# Designing a minibinder against a Pedobacter DUF4440 domain-containing protein

Target sequence: MKKIILSLLLITSCVFAKAQETASKEETEVAAVVEKLREAMISGNKSDLESVVSADLTYGHSGGKIQNKAAFVADITSKRSDFKTIELTKQSITIQNNVAIVRHVLIADTNDGGKPAHISLGVVLVLKKEKKDWKIIARRAFHAD

Starting binder sequence: SMEEMVYKLAEAAKKIVLLFLATTRARSDFGSDLKKKSRRLYDELKAAKTAEDMVRVMEEVVRELGLA

Folding the sequences together gives this model.
């Protein structure tokens, strides 16, 4: 017990120090929201999805379809959009005041409507800090070719 | 109880370390070796269920990524 508690203190101190070298507090908060979105898109958990997006969300698909929050959440929870895995690469985060722009490449295995596919898309996310919390207000996926 | 408290502390630390590993993997400015280690360690830590296993894997994270 005592050894485990000491280990946890050392571990969190080391990780926190390294995180401070590589990202600001604001960048870390934005990255956490993006990670929660990634996980929630795989799990289809409605509450988790709703927690990371703004009421004013516009969600753009690579084919051009734009959805509001309710439609986006319904697509994920119904498995009309069914992400089995999501890998994010080449992620960058830019923050100015209460606005964040996140860019990354999304690589995913999907099973939309029971039809398997493997996709790779460029993604832009726009987040706004609403009081203390960062929320995604816009997302656009696009073909990066 | 003490066991419950230790477990809750380990799970809280696990969440922090998982986020660190996920962001290390995703950043475009990190080297490929760091990304590869972070992916492996993320999977190992996600699978850890006991406080002892969580601590063991998190200690490996600190060691493998040169954080100490």

All structures and outcomes here are computed, with each substitution's effect inferred from a prediction of the interface rather than measured.

## Binder helices 1 and 3 and the tail

What does V6I do in binder helix 1?

Result: Predicted binding is reduced. Binder V6 nestles against target M1, I4 and I5, whereas the variant cannot be placed reliably. The site may lack room for an extra methyl group.

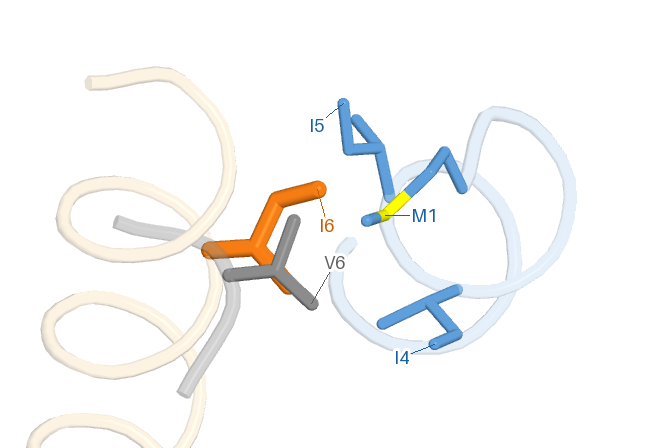
V6I beside target M1, I4 and I5, with the old side chain gray, the new one orange and target residues blue. Here and below, any dashes link polar atoms that lie close in one sampled model; the text follows the consensus of the predictions, so the two can differ.

How does the more polar pair L19E/R27N fare?

Result: Predicted binding is essentially unchanged. Binder L19 lies against target A32, and binder R27 hydrogen-bonds to the target T22 backbone. Their replacements do little: E19 has no consistent partner, and N27 only grazes target T22, E26 and K129. The binder shifts, and its S28 reaches target K131, perhaps compensating.

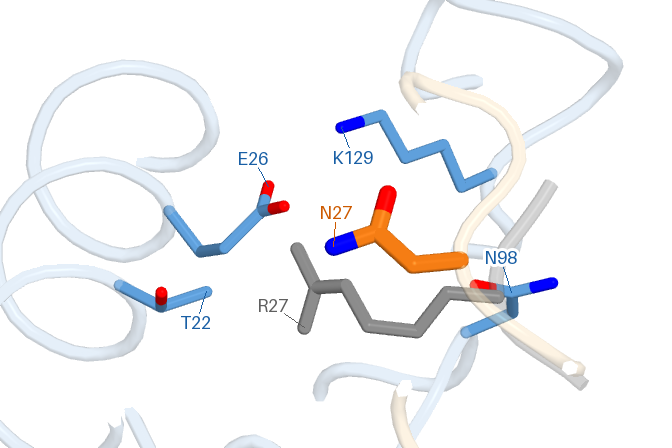
R27N near target T22, E26, N98 and K129, with the old binder laid onto the new pose.

What follows from A22H?

Result: The design ranks worse. Binder A22 sits against target E35, and with histidine no dependable placement emerges. A ring may be too bulky here.

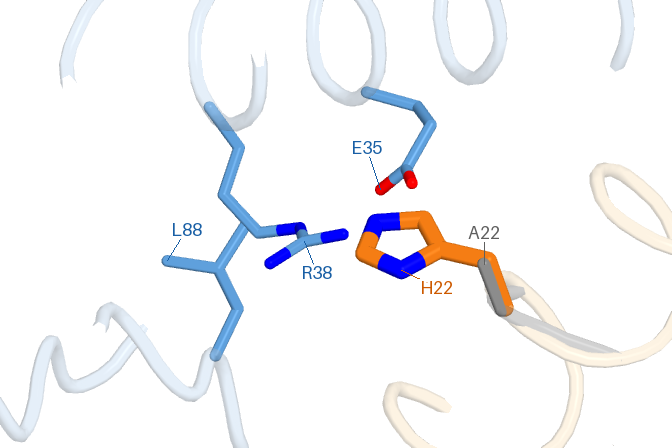
A22H laid onto the earlier pose, near target E35, R38 and L88.

In helix 3, what is the effect of E59Y?

Result: It ranks level with the incumbent, the best design so far. Binder E59 hydrogen-bonds to target S7 and rests on I11, while tyrosine only brushes I11. That hydrogen bond appears dispensable.

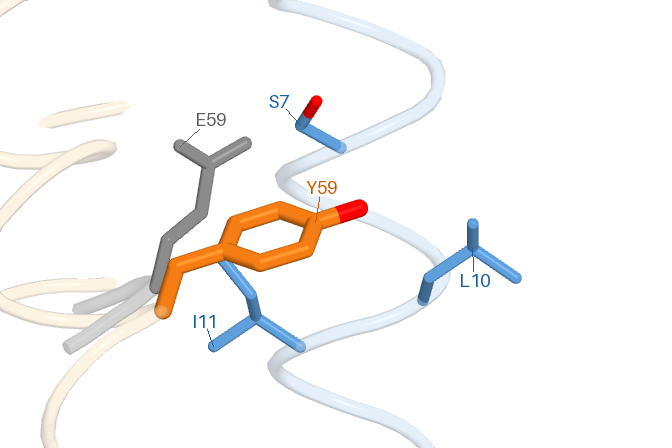
E59Y beside target S7, L10 and I11.

What does L67W do in the tail?

Result: Predicted binding is about the same. Leucine touches target K18, and tryptophan covers V15 too. Elsewhere the binder gains hydrogen bonds to target L88 and T89 but loses those to T22 and R38, possibly an even trade.

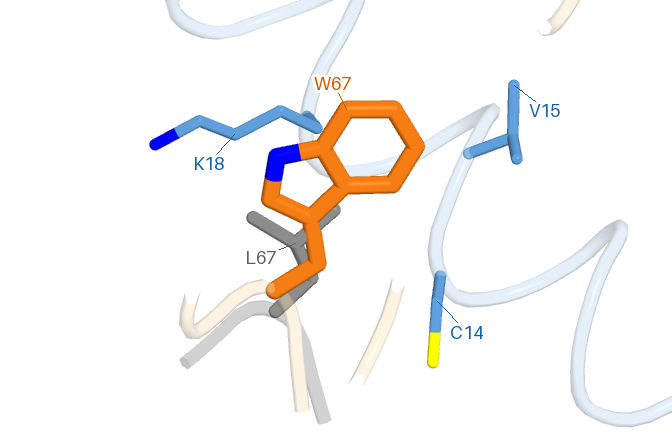
L67W beside target C14, V15 and K18.

Back in helix 1, how does L19D compare?

Result: Its rank is effectively unchanged. As with L19E/R27N, the contact with target A32 disappears and the binder shifts. Leucine seems to help set the orientation without deciding the rank. The starting design remains the incumbent.

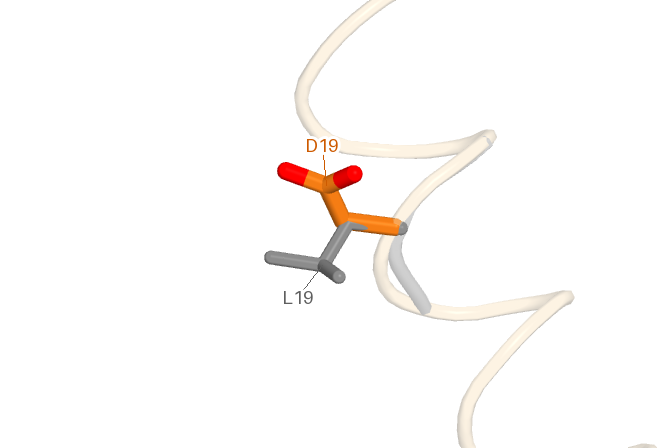
L19D with the old binder laid onto the new pose and no target residue close enough to draw.

## The binder loop and helix 2 beside the target strands

What happens with F30N, in the loop after helix 1?

Result: Predicted binding is greatly improved, and F30N is carried forward. Phenylalanine has no stable target contact, whereas N30 makes a backbone hydrogen bond to target T89 and leans on I107. Binder K35 also gains a hydrogen bond to the target L88 backbone. Asparagine is common in turns and may shape the loop to fit the strand.

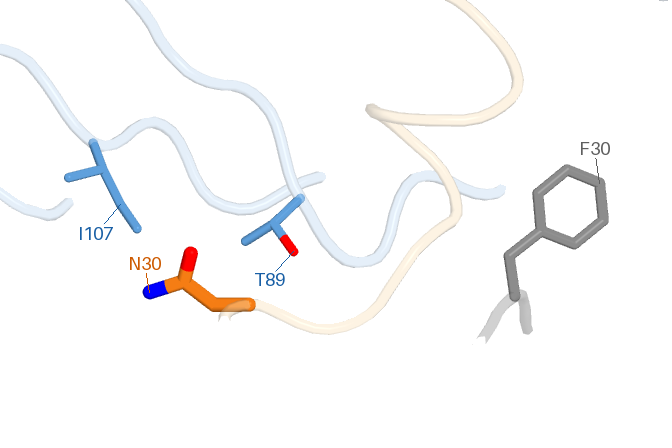
F30N beside target T89 and I107, with the old binder laid onto the new pose.

How does K35F, in helix 2, compare with this incumbent?

Result: It ranks better and is kept. Lysine forms a salt bridge with target E87 and a hydrogen bond to L88; phenylalanine instead lies across E87 and T89. A flat ring may suit the carbon portions of these polar side chains. Binder S28 gains a backbone pairing with target K90, and helix 1 adds contacts with target A31 and E35, although binder R25 and K46 lose salt bridges.

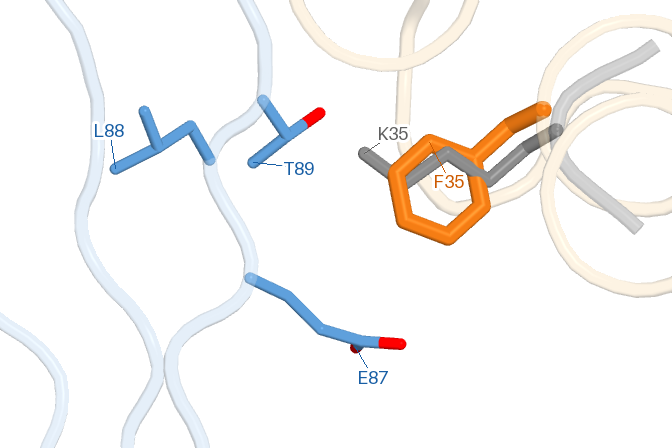
K35F beside target E87, L88 and T89.

## Polar positions across the binder helices

What does E52N do in helix 3?

Result: Predicted binding holds steady. Binder E52 rests against target I4, which the shorter asparagine scarcely reaches, suggesting a minor contact.

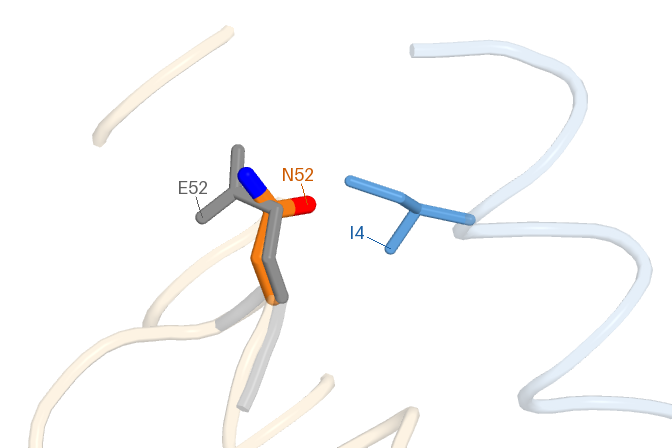
E52N beside target I4.

What comes of R25Q in helix 1?

Result: The design ranks about the same and is not kept. Arginine sits near the likewise positive target R38. Glutamine removes that pairing but only skims target E87, L88 and T89, so relieving the repulsion seems insufficient.

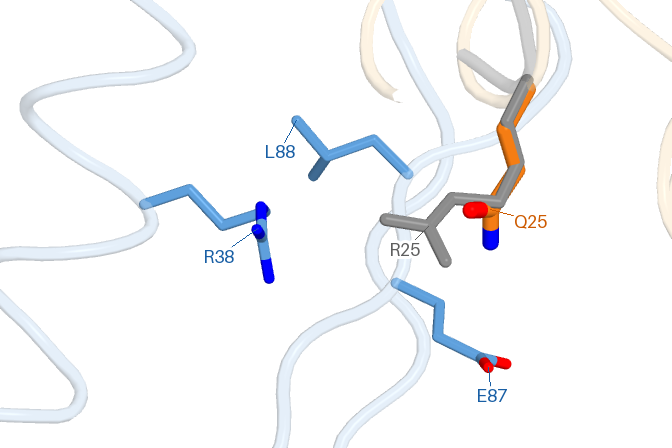
R25Q beside target R38, E87 and L88.

How does R39K/Y42W fare in helix 2?

Result: Predicted binding is essentially unchanged, and the incumbent stays. Lysine preserves binder R39's salt bridge to target E87. Tryptophan gives up binder Y42's hydrogen bond to target R38 and makes only glancing contact with E35, R38 and E39.

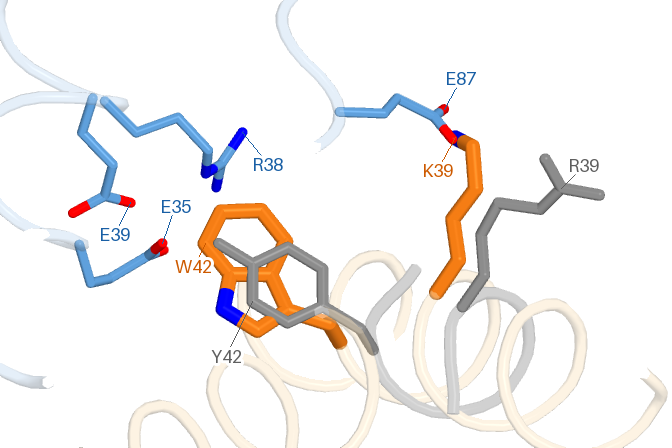
R39K/Y42W beside target E35, R38, E39 and E87.

What about R25Q/Y42W?

Result: Predicted binding is improved, and both substitutions join the incumbent. Binder Q25 hydrogen-bonds to target E87, replacing an arginine near target R38. Binder W42 trades tyrosine's hydrogen bond to R38 for packing against target E39. Binder K46 regains its salt bridge to E39, though that also happens in designs with no gain. Neither substitution helps in its earlier setting, so they may help each other settle.

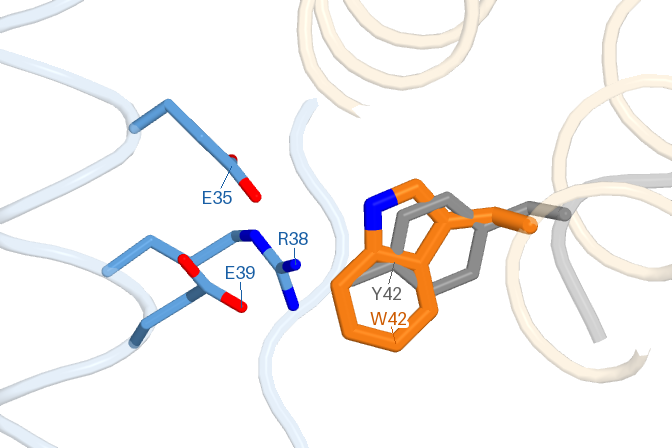
Y42W beside target E35, R38 and E39.

## The binder's tail, loop and first two helices

What is the effect of L67R?

Result: This design ranks worse. Leucine lies against target V15 and K18, while arginine just grazes C14, and binder W42 loses its contact with target E39. A positive charge probably suits this patch of valine and lysine poorly, whereas nonpolar tryptophan is tolerated in the starting design.

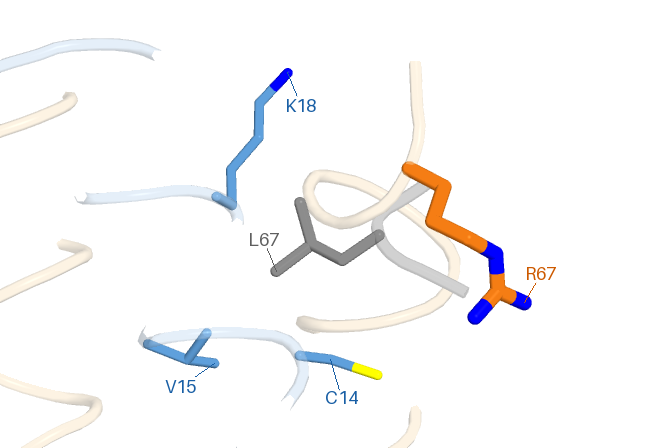
L67R beside target C14, V15 and K18.

What does N30L do in the loop?

Result: Predicted binding is sharply reduced. Leucine keeps the backbone hydrogen bond to target T89 and the contact with I107, but packing against T89 goes, as does binder Q25's bond to target E87. These modest changes do not explain so large a drop. With phenylalanine also far behind asparagine, loop shape or polarity may be what matters.

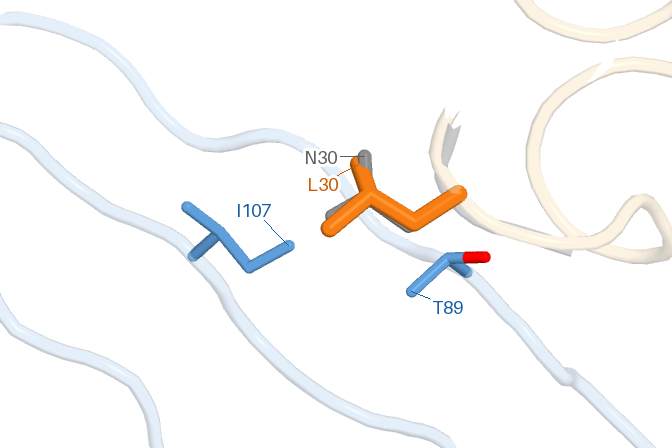
N30L beside target T89 and I107.

How does R39K fare by itself?

Result: It ranks worse than the incumbent. Lysine retains the salt bridge to target E87 and avoids arginine's closeness to target R38, yet binder Q25 and W42 lose their respective contacts with target E87 and E39. Binder R39 may support these neighbours, which would also fit the loosely seated tryptophan in R39K/Y42W.

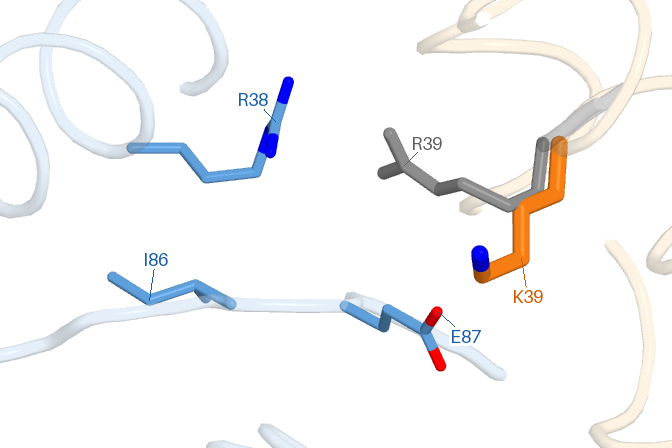
R39K beside target R38, I86 and E87.

What follows from V6A/L9P in helix 1?

Result: Predicted binding is reduced. Of valine's partners, target M1, I4 and I5, alanine keeps only I4. Binder L9 hardly reaches target L8, while proline meets I5, and binder E3 loses target M1. Lost packing or proline's tendency to disrupt helices could be responsible; the two cannot be separated here.

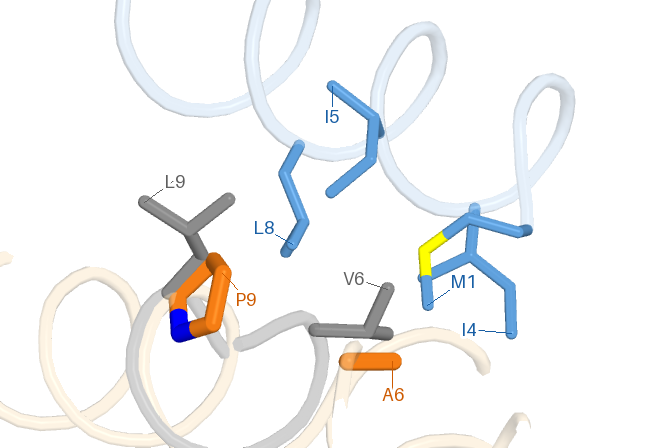
V6A/L9P beside target M1, I4, I5 and L8.

## The whole interface

The best design carries R25Q/F30N/K35F/Y42W, and its predicted binding is greatly improved over the start.

Final binder sequence: SMEEMVYKLAEAAKKIVLLFLATTQARSDNGSDLFKKSRRLWDELKAAKTAEDMVRVMEEVVRELGLA

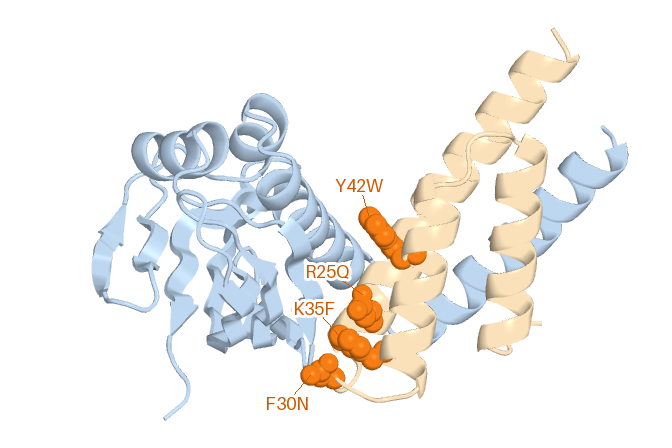
The final complex, with the target pale blue, the binder pale orange and the R25Q/F30N/K35F/Y42W side chains as orange spheres.

The predictions favor a close fit along target E87 to Q91. Binder A26, S28 and N30 supply backbone hydrogen bonds there, with asparagine strongly preferred at 30, and an aromatic F35 covers target E87 and T89. Around the target's charged R38, E39 and E87, they favor neutral, polar Q25 together with aromatic W42, alongside salt bridges from binder R39 and K46.

Along the target's first helix, the modelled interface is mostly nonpolar, using binder V6, A10, F20, V55, M58, V62 and L67, of which only 6 and 67 are varied here. Binder positions 19, 27, 52 and 59 tolerate the substitutions tried. The predictions favor keeping valine at 6 and a small residue at 22, and avoiding large hydrophobic residues at 30, lysine at 39 beside Q25 and W42, arginine at 67, and possibly proline within helix 1.